Side-chain requirements for a minibinder against a GRAM domain protein

The site on this GRAM domain protein mixes hydrophobic loop residues with charged side chains and exposed backbone. A binder must cover the former without leaving the latter buried and unpaired. Here a script introduces mutations into a 74-residue helical minibinder, and each variant is compared with the best design so far, termed the working design. All structures, and all gains and losses in binding, are computed estimates rather than measurements.

Target sequence: MPKLLESSKKDMDEKKLKQEDCHEDTLGQGVLTLTTKRIAFDKTRSRIMDFSKHMGETILDIPLSDITHTWREGLLMKKACISARTSDGEQTYKFGVFNVGGWVDDIQDAIDDLD

Starting binder sequence: QNVPFTDEQLRRLYDILKAQGPGWRMVAEFVVRQLRRGATSERFRVFYEENREDLSPEISRQILALIAEVEAQQ

Structure prediction before any mutation:
């Protein structure tokens, strides 16, 4: 599904629900995608001149079943946040998007629909 | 009301948001980036409503006036 989530690469039962240009403080600028199975961050506008990095592809890919919470938060700008279980323990990501309430609602709905 | 901002309107919006206070330069940069990449006045209204409690009355007044100007351009 990642790699800017082209429609031709989707799983038979995985559907794209929401996608938006996004900033995240640790991941930088990219595209945030919510599907029926996962939330993913694809790094965009990566410079090719840094050949030691395999950027330009998905750098965050979290199954919805690993998301423990989603919420709105922010002092200067509201952000759509998740906490999730990862190989490095529980991590928090705070996504800068325009429709934060819509993202949080849609993430929660997608988690709820797993059952 | 899906009207794009012009480059001149984006410069004005940047200055308005930056004037809100310290740290708002990063917010202004984010907003302008989103609007340049195809977001329109409708999506920016959602951003404004979600963040208006953190904006001073003067900044809010300027933002609403700018949105009205953009939407009048249809």
């Amino acid at each position: 599904m990642p790699k800017l989530l082209e429609s031709s690469k989707k799983d038979m039962d995985e559907k794209k629900l929401k996608q938006e240009d996004c900033h995240e403080d640790t991941l930088g600028q990219g595209v945030l995608t919510l599907t029926t199975k996962r939330i993913a961050f694809d790094k965009t506008r990566s410079r090719i001149m840094d050949f030691s990095k395999h950027m330009g592809e998905t750098i965050l890919d979290i199954p919805l079943s690993d998301i423990t919470h989603t919420w709105r938060e922010g002092l200067l700008m509201k952000k759509a946040c998740i906490s999730a279980r990862t190989s490095d323990g529980e991590q928090t990501y705070k996504f800068g998007v325009f429709n934060v309430g819509g993202w949080v609602d849609d993430i929660q709905d997608a988690i709820d629909d797993l059952d | 009301q899906n009207v794009p901002f012009t480059d001149e309107q984006l410069r004005r919006l940047y200055d308005i948001l930056k004037a809100q206070g310290p740290g708002w330069r990063m917010v202004a940069e984010f907003v302008v980036r989103q609007l340049r990449r195809g977001a329109t006045s409708e999506r920016f209204r959602v951003f404004y409503e979600e963040n208006r409690e953190d904006l001073s009355p003067e900044i809010s007044r300027q933002i609403l006036a700018l949105i009205a100007e953009v939407e009048a351009q249809q």

The binder presents its second and third helices. Its Trp24, Val27, Phe30, Val31 and Phe47 together cover target Leu76, Met77 and Phe98. Around them, binder Arg37 and Arg43 pair with target Asp21 and Glu20, respectively, while binder Glu53 and Asp54 pair with target Lys78. All mutations are in the binder.

(1) Mutating Arg25 to Glu, Met26 to Leu and Arg33 to Tyr greatly improves predicted binding. Positions 25 and 26 have no persistent target contact before or after. Tyr33 lies against target Gln29 without the hydrogen bond that arginine makes. Elsewhere, binder Glu50 gains a salt bridge and a backbone hydrogen bond with target Arg72, while hydrogen bonds to target Glu20 and Val100 disappear. The new pairing may contribute, but no single mutation can be credited. This variant becomes the working design.

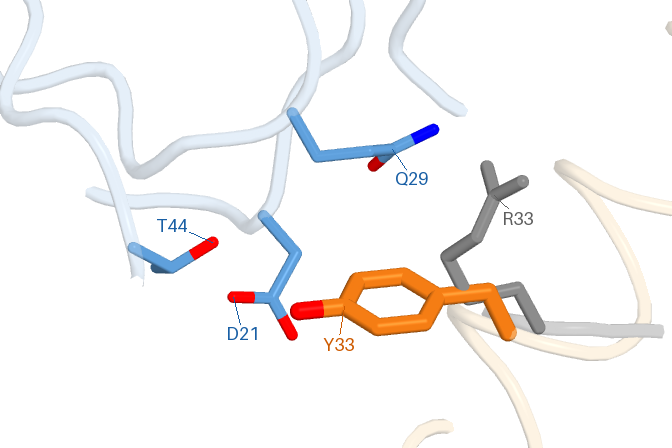
Arg33 to Tyr near target Asp21, Gln29 and Thr44, with the old side chain gray, the new one orange and target residues blue. Dashes in these pictures mark polar contacts in a single prediction; the text goes by what most predictions agree on, which may be fewer bonds.

(2) With Phe30 to Ile, Phe47 to Trp and Glu53 to Lys, predicted binding is sharply reduced, and the binder cannot be placed reliably. In the working design, both phenylalanines contact target Met77 and Phe98, and Glu53 pairs with target Arg72 and Lys78. Disturbed packing and charge repulsion are both plausible causes.

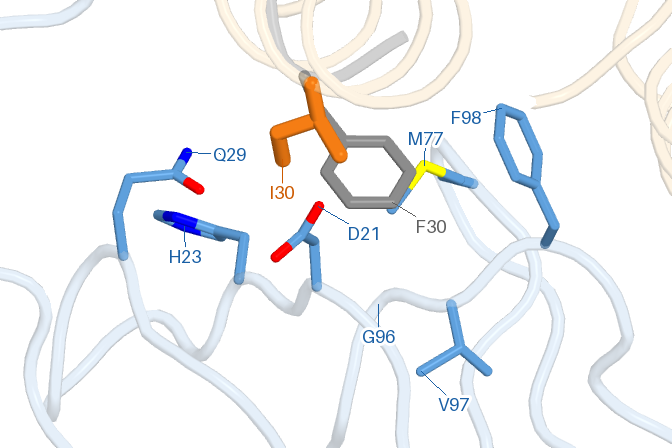
Phe30 to Ile beside target His23, Met77 and Phe98.

(3) Phe30 to Lys with Asn51 to Arg is expected to give a much weaker binder. No dependable complex emerges. Both original residues rest against target Met77, and Asn51 also hydrogen-bonds to the backbone of target Lys78, so long cationic side chains probably suit these positions poorly.

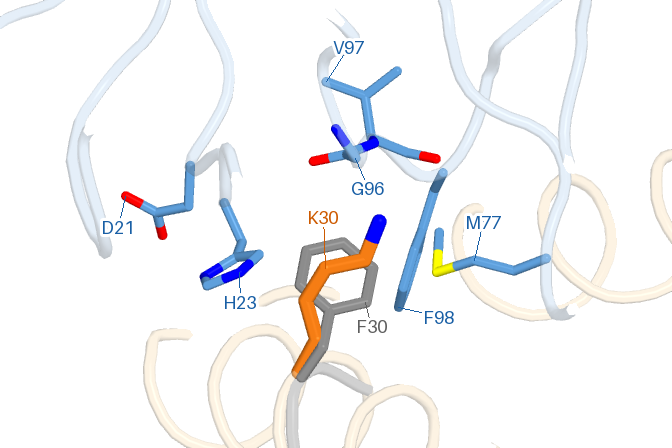
Phe30 to Lys, overlaid on the working design's pose, near target Met77 and Phe98.

(4) Combining Phe30 to Val with Arg37 to Tyr greatly reduces predicted binding and leaves the binding geometry uncertain. Valine probably cannot span the surface that the ring covers between target His23 and Met77, and tyrosine cannot reproduce the salt bridge to target Asp21.

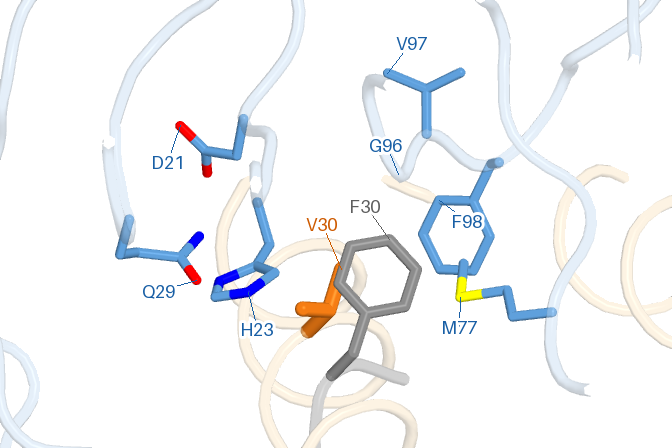
Phe30 to Val among target His23, Met77, Val97 and Phe98.

(5) The variant carrying Val27 to Trp and Asp54 to Trp is expected to bind far more weakly. Its position on the target is unresolved. Bulky indoles replace a compact contact with target Met77 and a salt bridge to target Lys78, suggesting crowding, lost charge pairing or both.

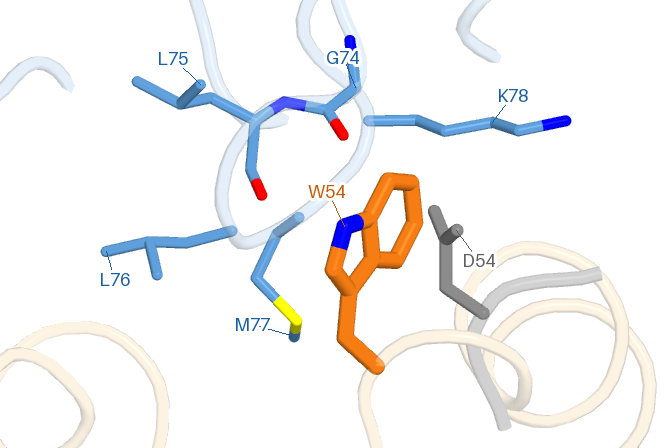
Asp54 to Trp alongside target residues Gly74 through Lys78.

(6) After Val27 to Leu and Val46 to Leu, predicted binding is greatly reduced. The valines contact target Met77 and Asn99, respectively, but the leucines cannot be located with confidence. Since hydrophobic character is preserved, side-chain length or branching may matter at one or both positions.

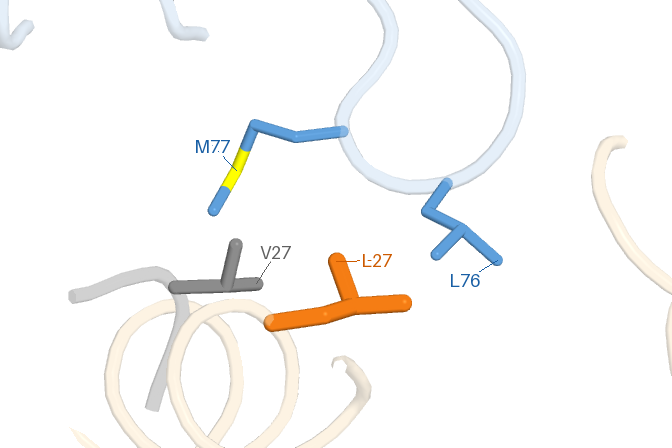
Val27 to Leu beside target Leu76 and Met77.

(7) Val27 to Met, Val31 to Leu and Tyr33 to Trp together reduce predicted binding severely, with no trustworthy arrangement of the complex. The original residues meet target Met77, Phe98 and Gln29, respectively. Each replacement is larger, so the second helix may no longer sit closely against the target.

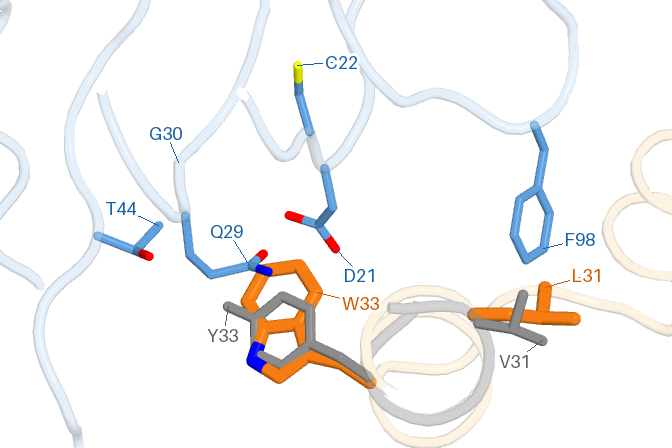
Tyr33 to Trp and Val31 to Leu, superposed on the working design's pose, near target Gln29 and Phe98.

(8) Arg43 to Asn with Val46 to Ile is expected to give a stronger binder. Position 43 gives up its salt bridge to target Glu20 and only grazes target Phe98, so that charge pair appears dispensable. Ile46 retains the contact with target Asn99, perhaps fitting better because it adds a carbon while keeping valine's branching. Both mutations enter the working design.

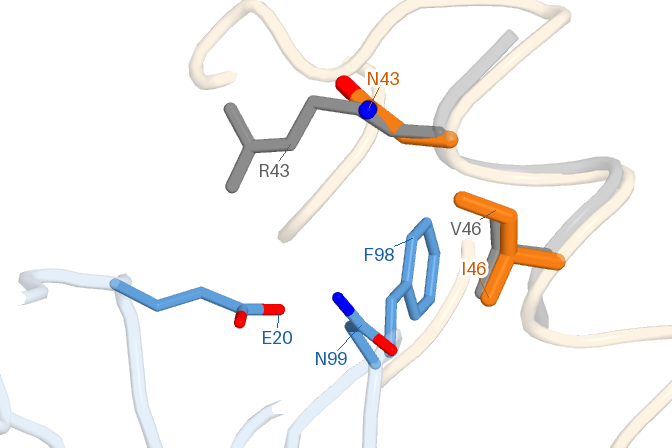
Val46 to Ile and Arg43 to Asn with target Glu20, Phe98 and Asn99.

(9) On mutating Trp24 to Phe, Val31 to Ile and Arg37 to Tyr, predicted binding falls steeply. No reliable binding mode is found. The mutations alter side chains that cover target Leu76 and Phe98 and remove the charge paired with target Asp21, any of which could be responsible.

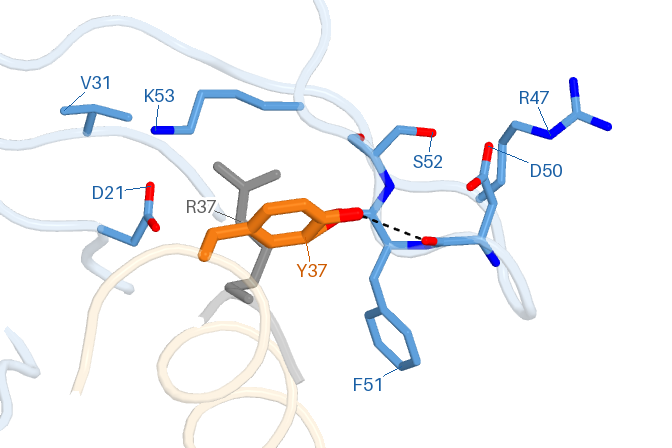
Arg37 to Tyr near target Asp21, Asp50, Phe51 and Lys53.

(10) Trp24 to Phe, Phe30 to Ile and Ile46 to Asn leave predicted binding much reduced. Phe24 still meets target Leu76, but Ile30 retains only target His23, losing Met77 and the stretch from Gly96 to Phe98. Asn46 no longer contacts target Asn99, and binder Phe44 and Asn51 lose their packing against target Phe98 and Met77. Thinner coverage of the hydrophobic center is a likely explanation.

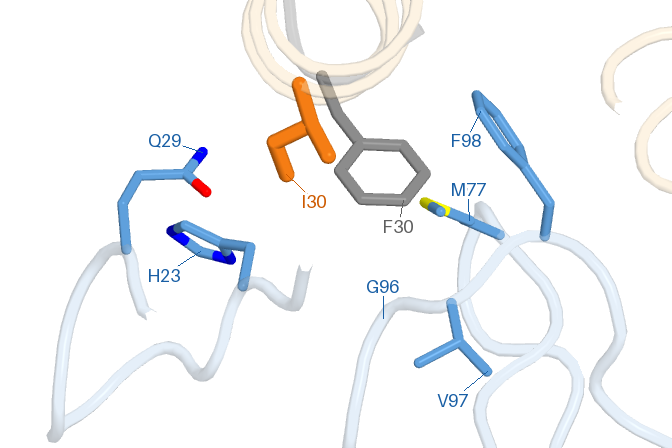
Phe30 to Ile with target His23, Met77 and Gly96 through Phe98.

(11) With Ile46 to Ala and Glu50 to Ala, the binder is expected to be weaker. Ala46 still touches target Asn99, and Ala50 keeps the backbone hydrogen bond with target Arg72. However, the salt bridge to that arginine is lost, as are the contact with target Val100 and the hydrogen bond to the backbone of target Gly101. This suggests a useful role for the glutamate side chain.

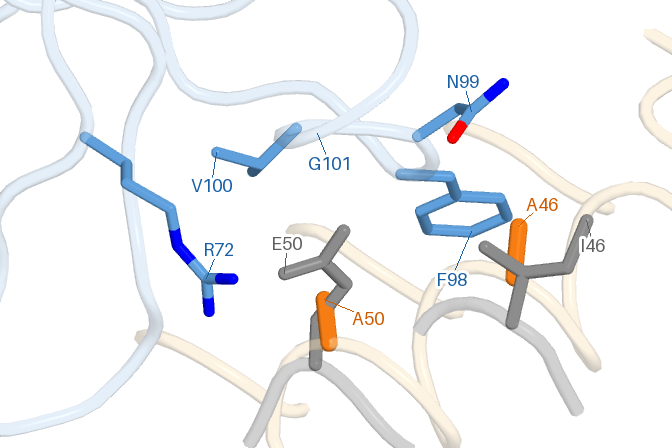
Glu50 to Ala and Ile46 to Ala near target Arg72, Asn99, Val100 and Gly101.

(12) Mutating Gly23 to Asp and Trp24 to Phe strongly reduces predicted binding. Asp23 and binder Asp54 now lie against target Leu76, whereas Phe24 scarcely reaches it, and binder Glu50 loses target Val100. Carboxylates are probably a poor substitute for an indole as cover for leucine, and losing glycine may also strain the binder's loop.

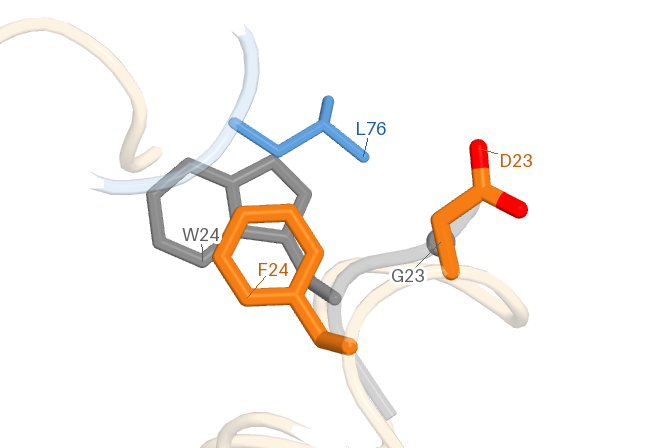
Trp24 to Phe and Gly23 to Asp around target Leu76.

(13) Phe30 to Tyr with Asp54 to Gln is expected to yield a far weaker binder. Tyr30 preserves the ring's contacts and adds hydrogen bonds to the backbone of target Gly96 and Val97. Gln54 bonds to the backbone of target Leu76 and touches Lys78 without the former salt bridge, while binder Ala39 loses target Phe98. The added bonds may not repay the lost charge pair and the cost of burying a hydroxyl, although the contacts alone do not explain so large a decline.

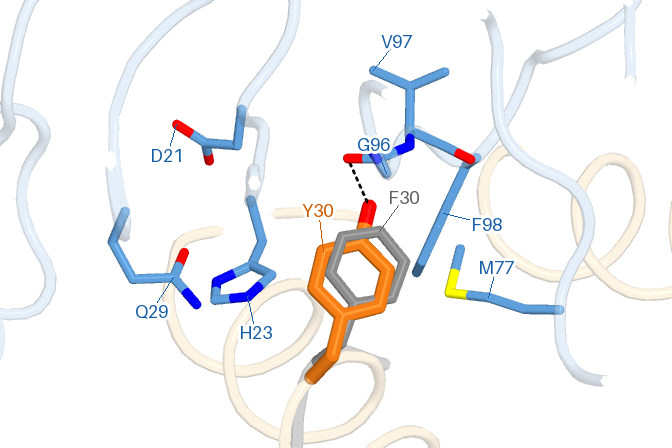
Phe30 to Tyr beside target Met77, Gly96, Val97 and Phe98.

(14) For Val31 to Ser, Ile46 to Val and Phe47 to Trp, predicted binding is greatly reduced. Ser31 and Val46 keep their partners, though serine places a polar group against target Phe98. Trp47 retains that ring but loses target Met77, and binder Glu50 loses its salt bridge to target Arg72. New contacts from binder Leu26 and Val27 apparently do not compensate.

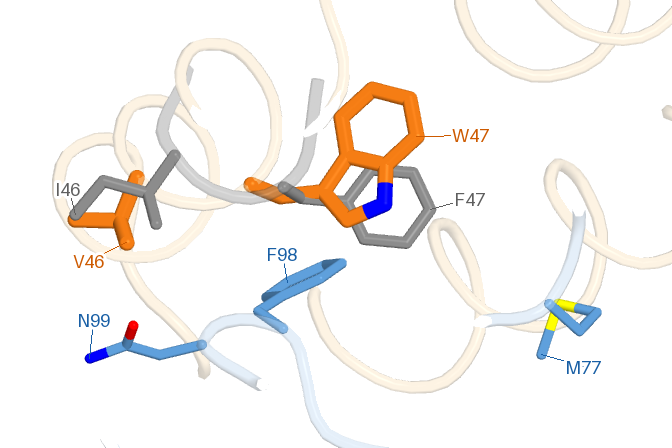
Phe47 to Trp and Ile46 to Val near target Met77, Phe98 and Asn99.

(15) Introducing Phe30 to Asp, Tyr33 to Glu and Asn51 to Ser sharply reduces predicted binding, and the modelled placement becomes unreliable. Aspartate would put a charge against target Met77 and Phe98, glutamate removes the ring beside target Gln29, and serine may be too short to reach the backbone of target Lys78.

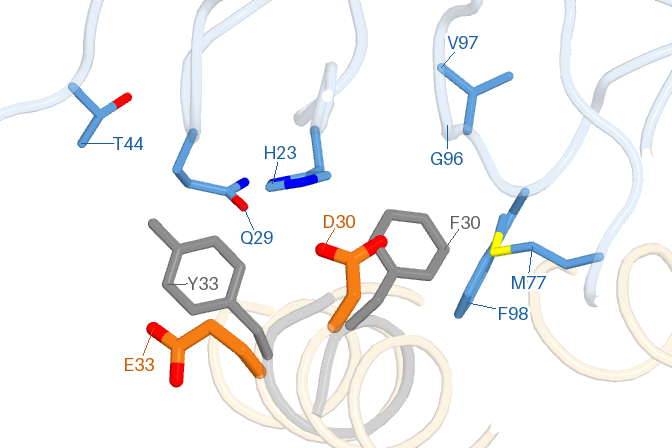
Phe30 to Asp and Tyr33 to Glu, overlaid on the working design's pose, near target Gln29, Met77 and Phe98.

(16) The variant with Trp24 to Leu and Phe30 to Trp is expected to be a much weaker binder. Leu24 still contacts target Leu76, albeit with a smaller side chain. Trp30 loses target Met77, binder Phe44 loses target Phe98, and binder Arg37 approaches the like charge of target Lys53. A larger ring thus seems to offer no better fit.

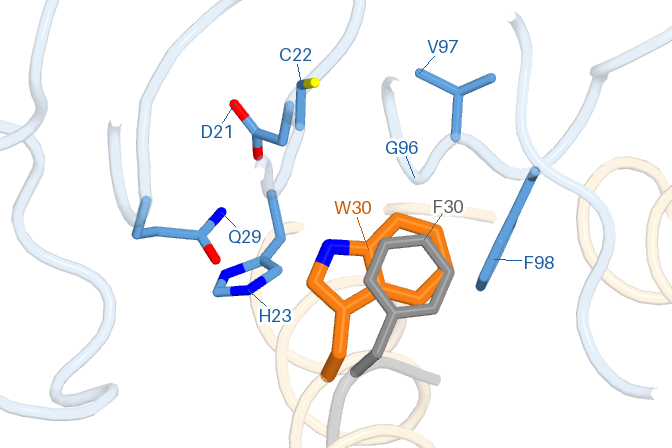
Phe30 to Trp among target His23, Gly96, Val97 and Phe98.

(17) With Leu10 to Lys and Asn43 to Gln, predicted binding is improved. Position 10, in the first helix, has no sustained target contact in either form, and Gln43 merely brushes target Phe98, as asparagine does. The contacts do not explain the gain. Both mutations are carried into the working design.

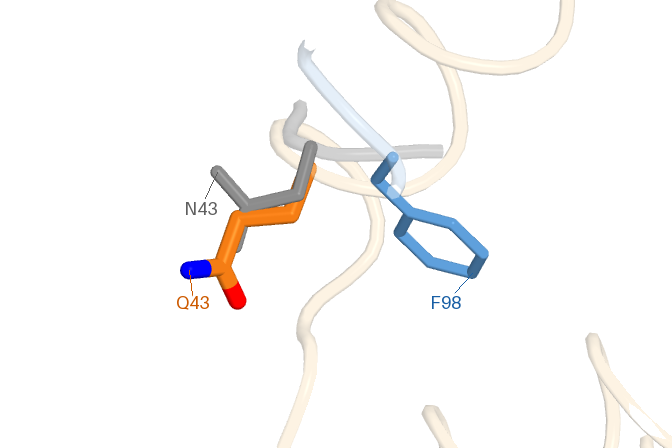
Asn43 to Gln beside target Phe98.

(18) Arg37 to Lys, Ala39 to Gly and Phe47 to Leu greatly reduce predicted binding, leaving no well-defined complex. Lysine keeps the charge but may not reproduce arginine's pairing with target Asp21. The other mutations shrink residues that border target Phe98, plausibly exposing its ring.

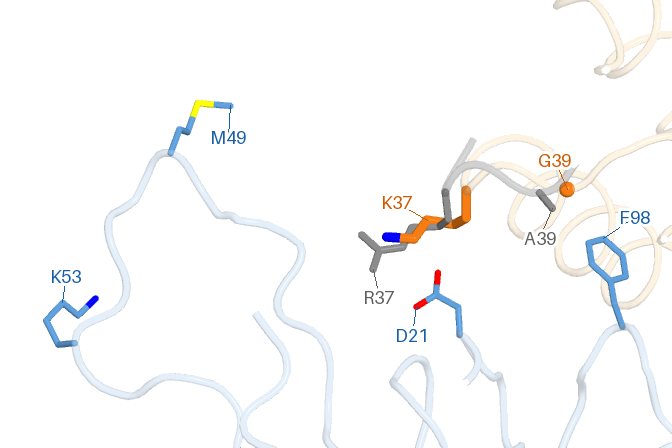
Arg37 to Lys and Ala39 to Gly near target Asp21, Lys53 and Phe98.

(19) Combining Arg37 to Tyr, Ala39 to Gly and Phe47 to Trp is expected to weaken the binder greatly. Tyr37 hydrogen-bonds to target Asp50 and rests against target Phe51, but the salt bridge to target Asp21 is gone. Gly39 loses target Phe98, and Trp47 again loses target Met77. The new contacts appear to be worth less than those surrendered.

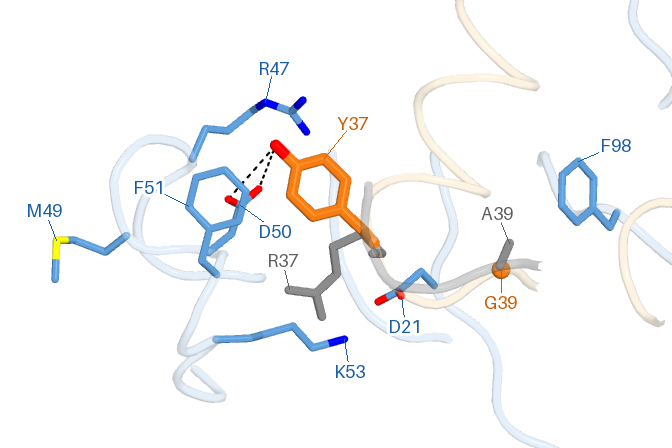
Arg37 to Tyr and Ala39 to Gly with target Asp21, Asp50, Phe51 and Phe98.

The best design overall is variant 17, which has a confidently modelled interface and is expected to bind far more strongly than the starting binder. Its net mutations are Leu10 to Lys, Arg25 to Glu, Met26 to Leu, Arg33 to Tyr, Arg43 to Gln and Val46 to Ile.

Final binder sequence: QNVPFTDEQKRRLYDILKAQGPGWELVAEFVVYQLRRGATSEQFRIFYEENREDLSPEISRQILALIAEVEAQQ

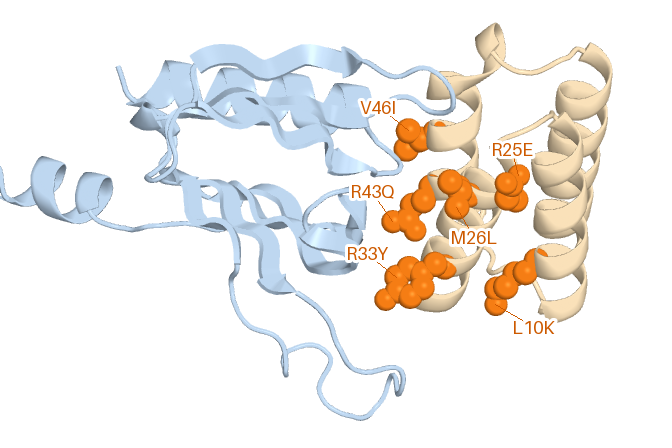
The final complex, with the target pale blue, the binder pale orange and side chains that differ from the start as orange spheres.

The predictions favor a closely fitted hydrophobic center. Binder Phe30 and Phe47 each span target Met77 and Phe98, binder Trp24 covers target Leu76, and the binder's compact Val27, Val31 and Ala39 fill in around them. At the edges, the favored design pairs binder Arg37, Glu50 and Asp54 with target Asp21, Arg72 and Lys78, respectively, while binder Gln34 and Asn51 hydrogen-bond to target backbone.

Predicted gains accompany mutations outside that center, including Tyr33, Ile46 and a neutral amide at binder position 43. The predictions disfavor variants that resize the central aromatic residues, enlarge the adjacent valines, add polarity to the center or neutralize the charge pairs just named, even where new hydrogen bonds form. Because every variant combines mutations, these preferences for individual positions remain inferences.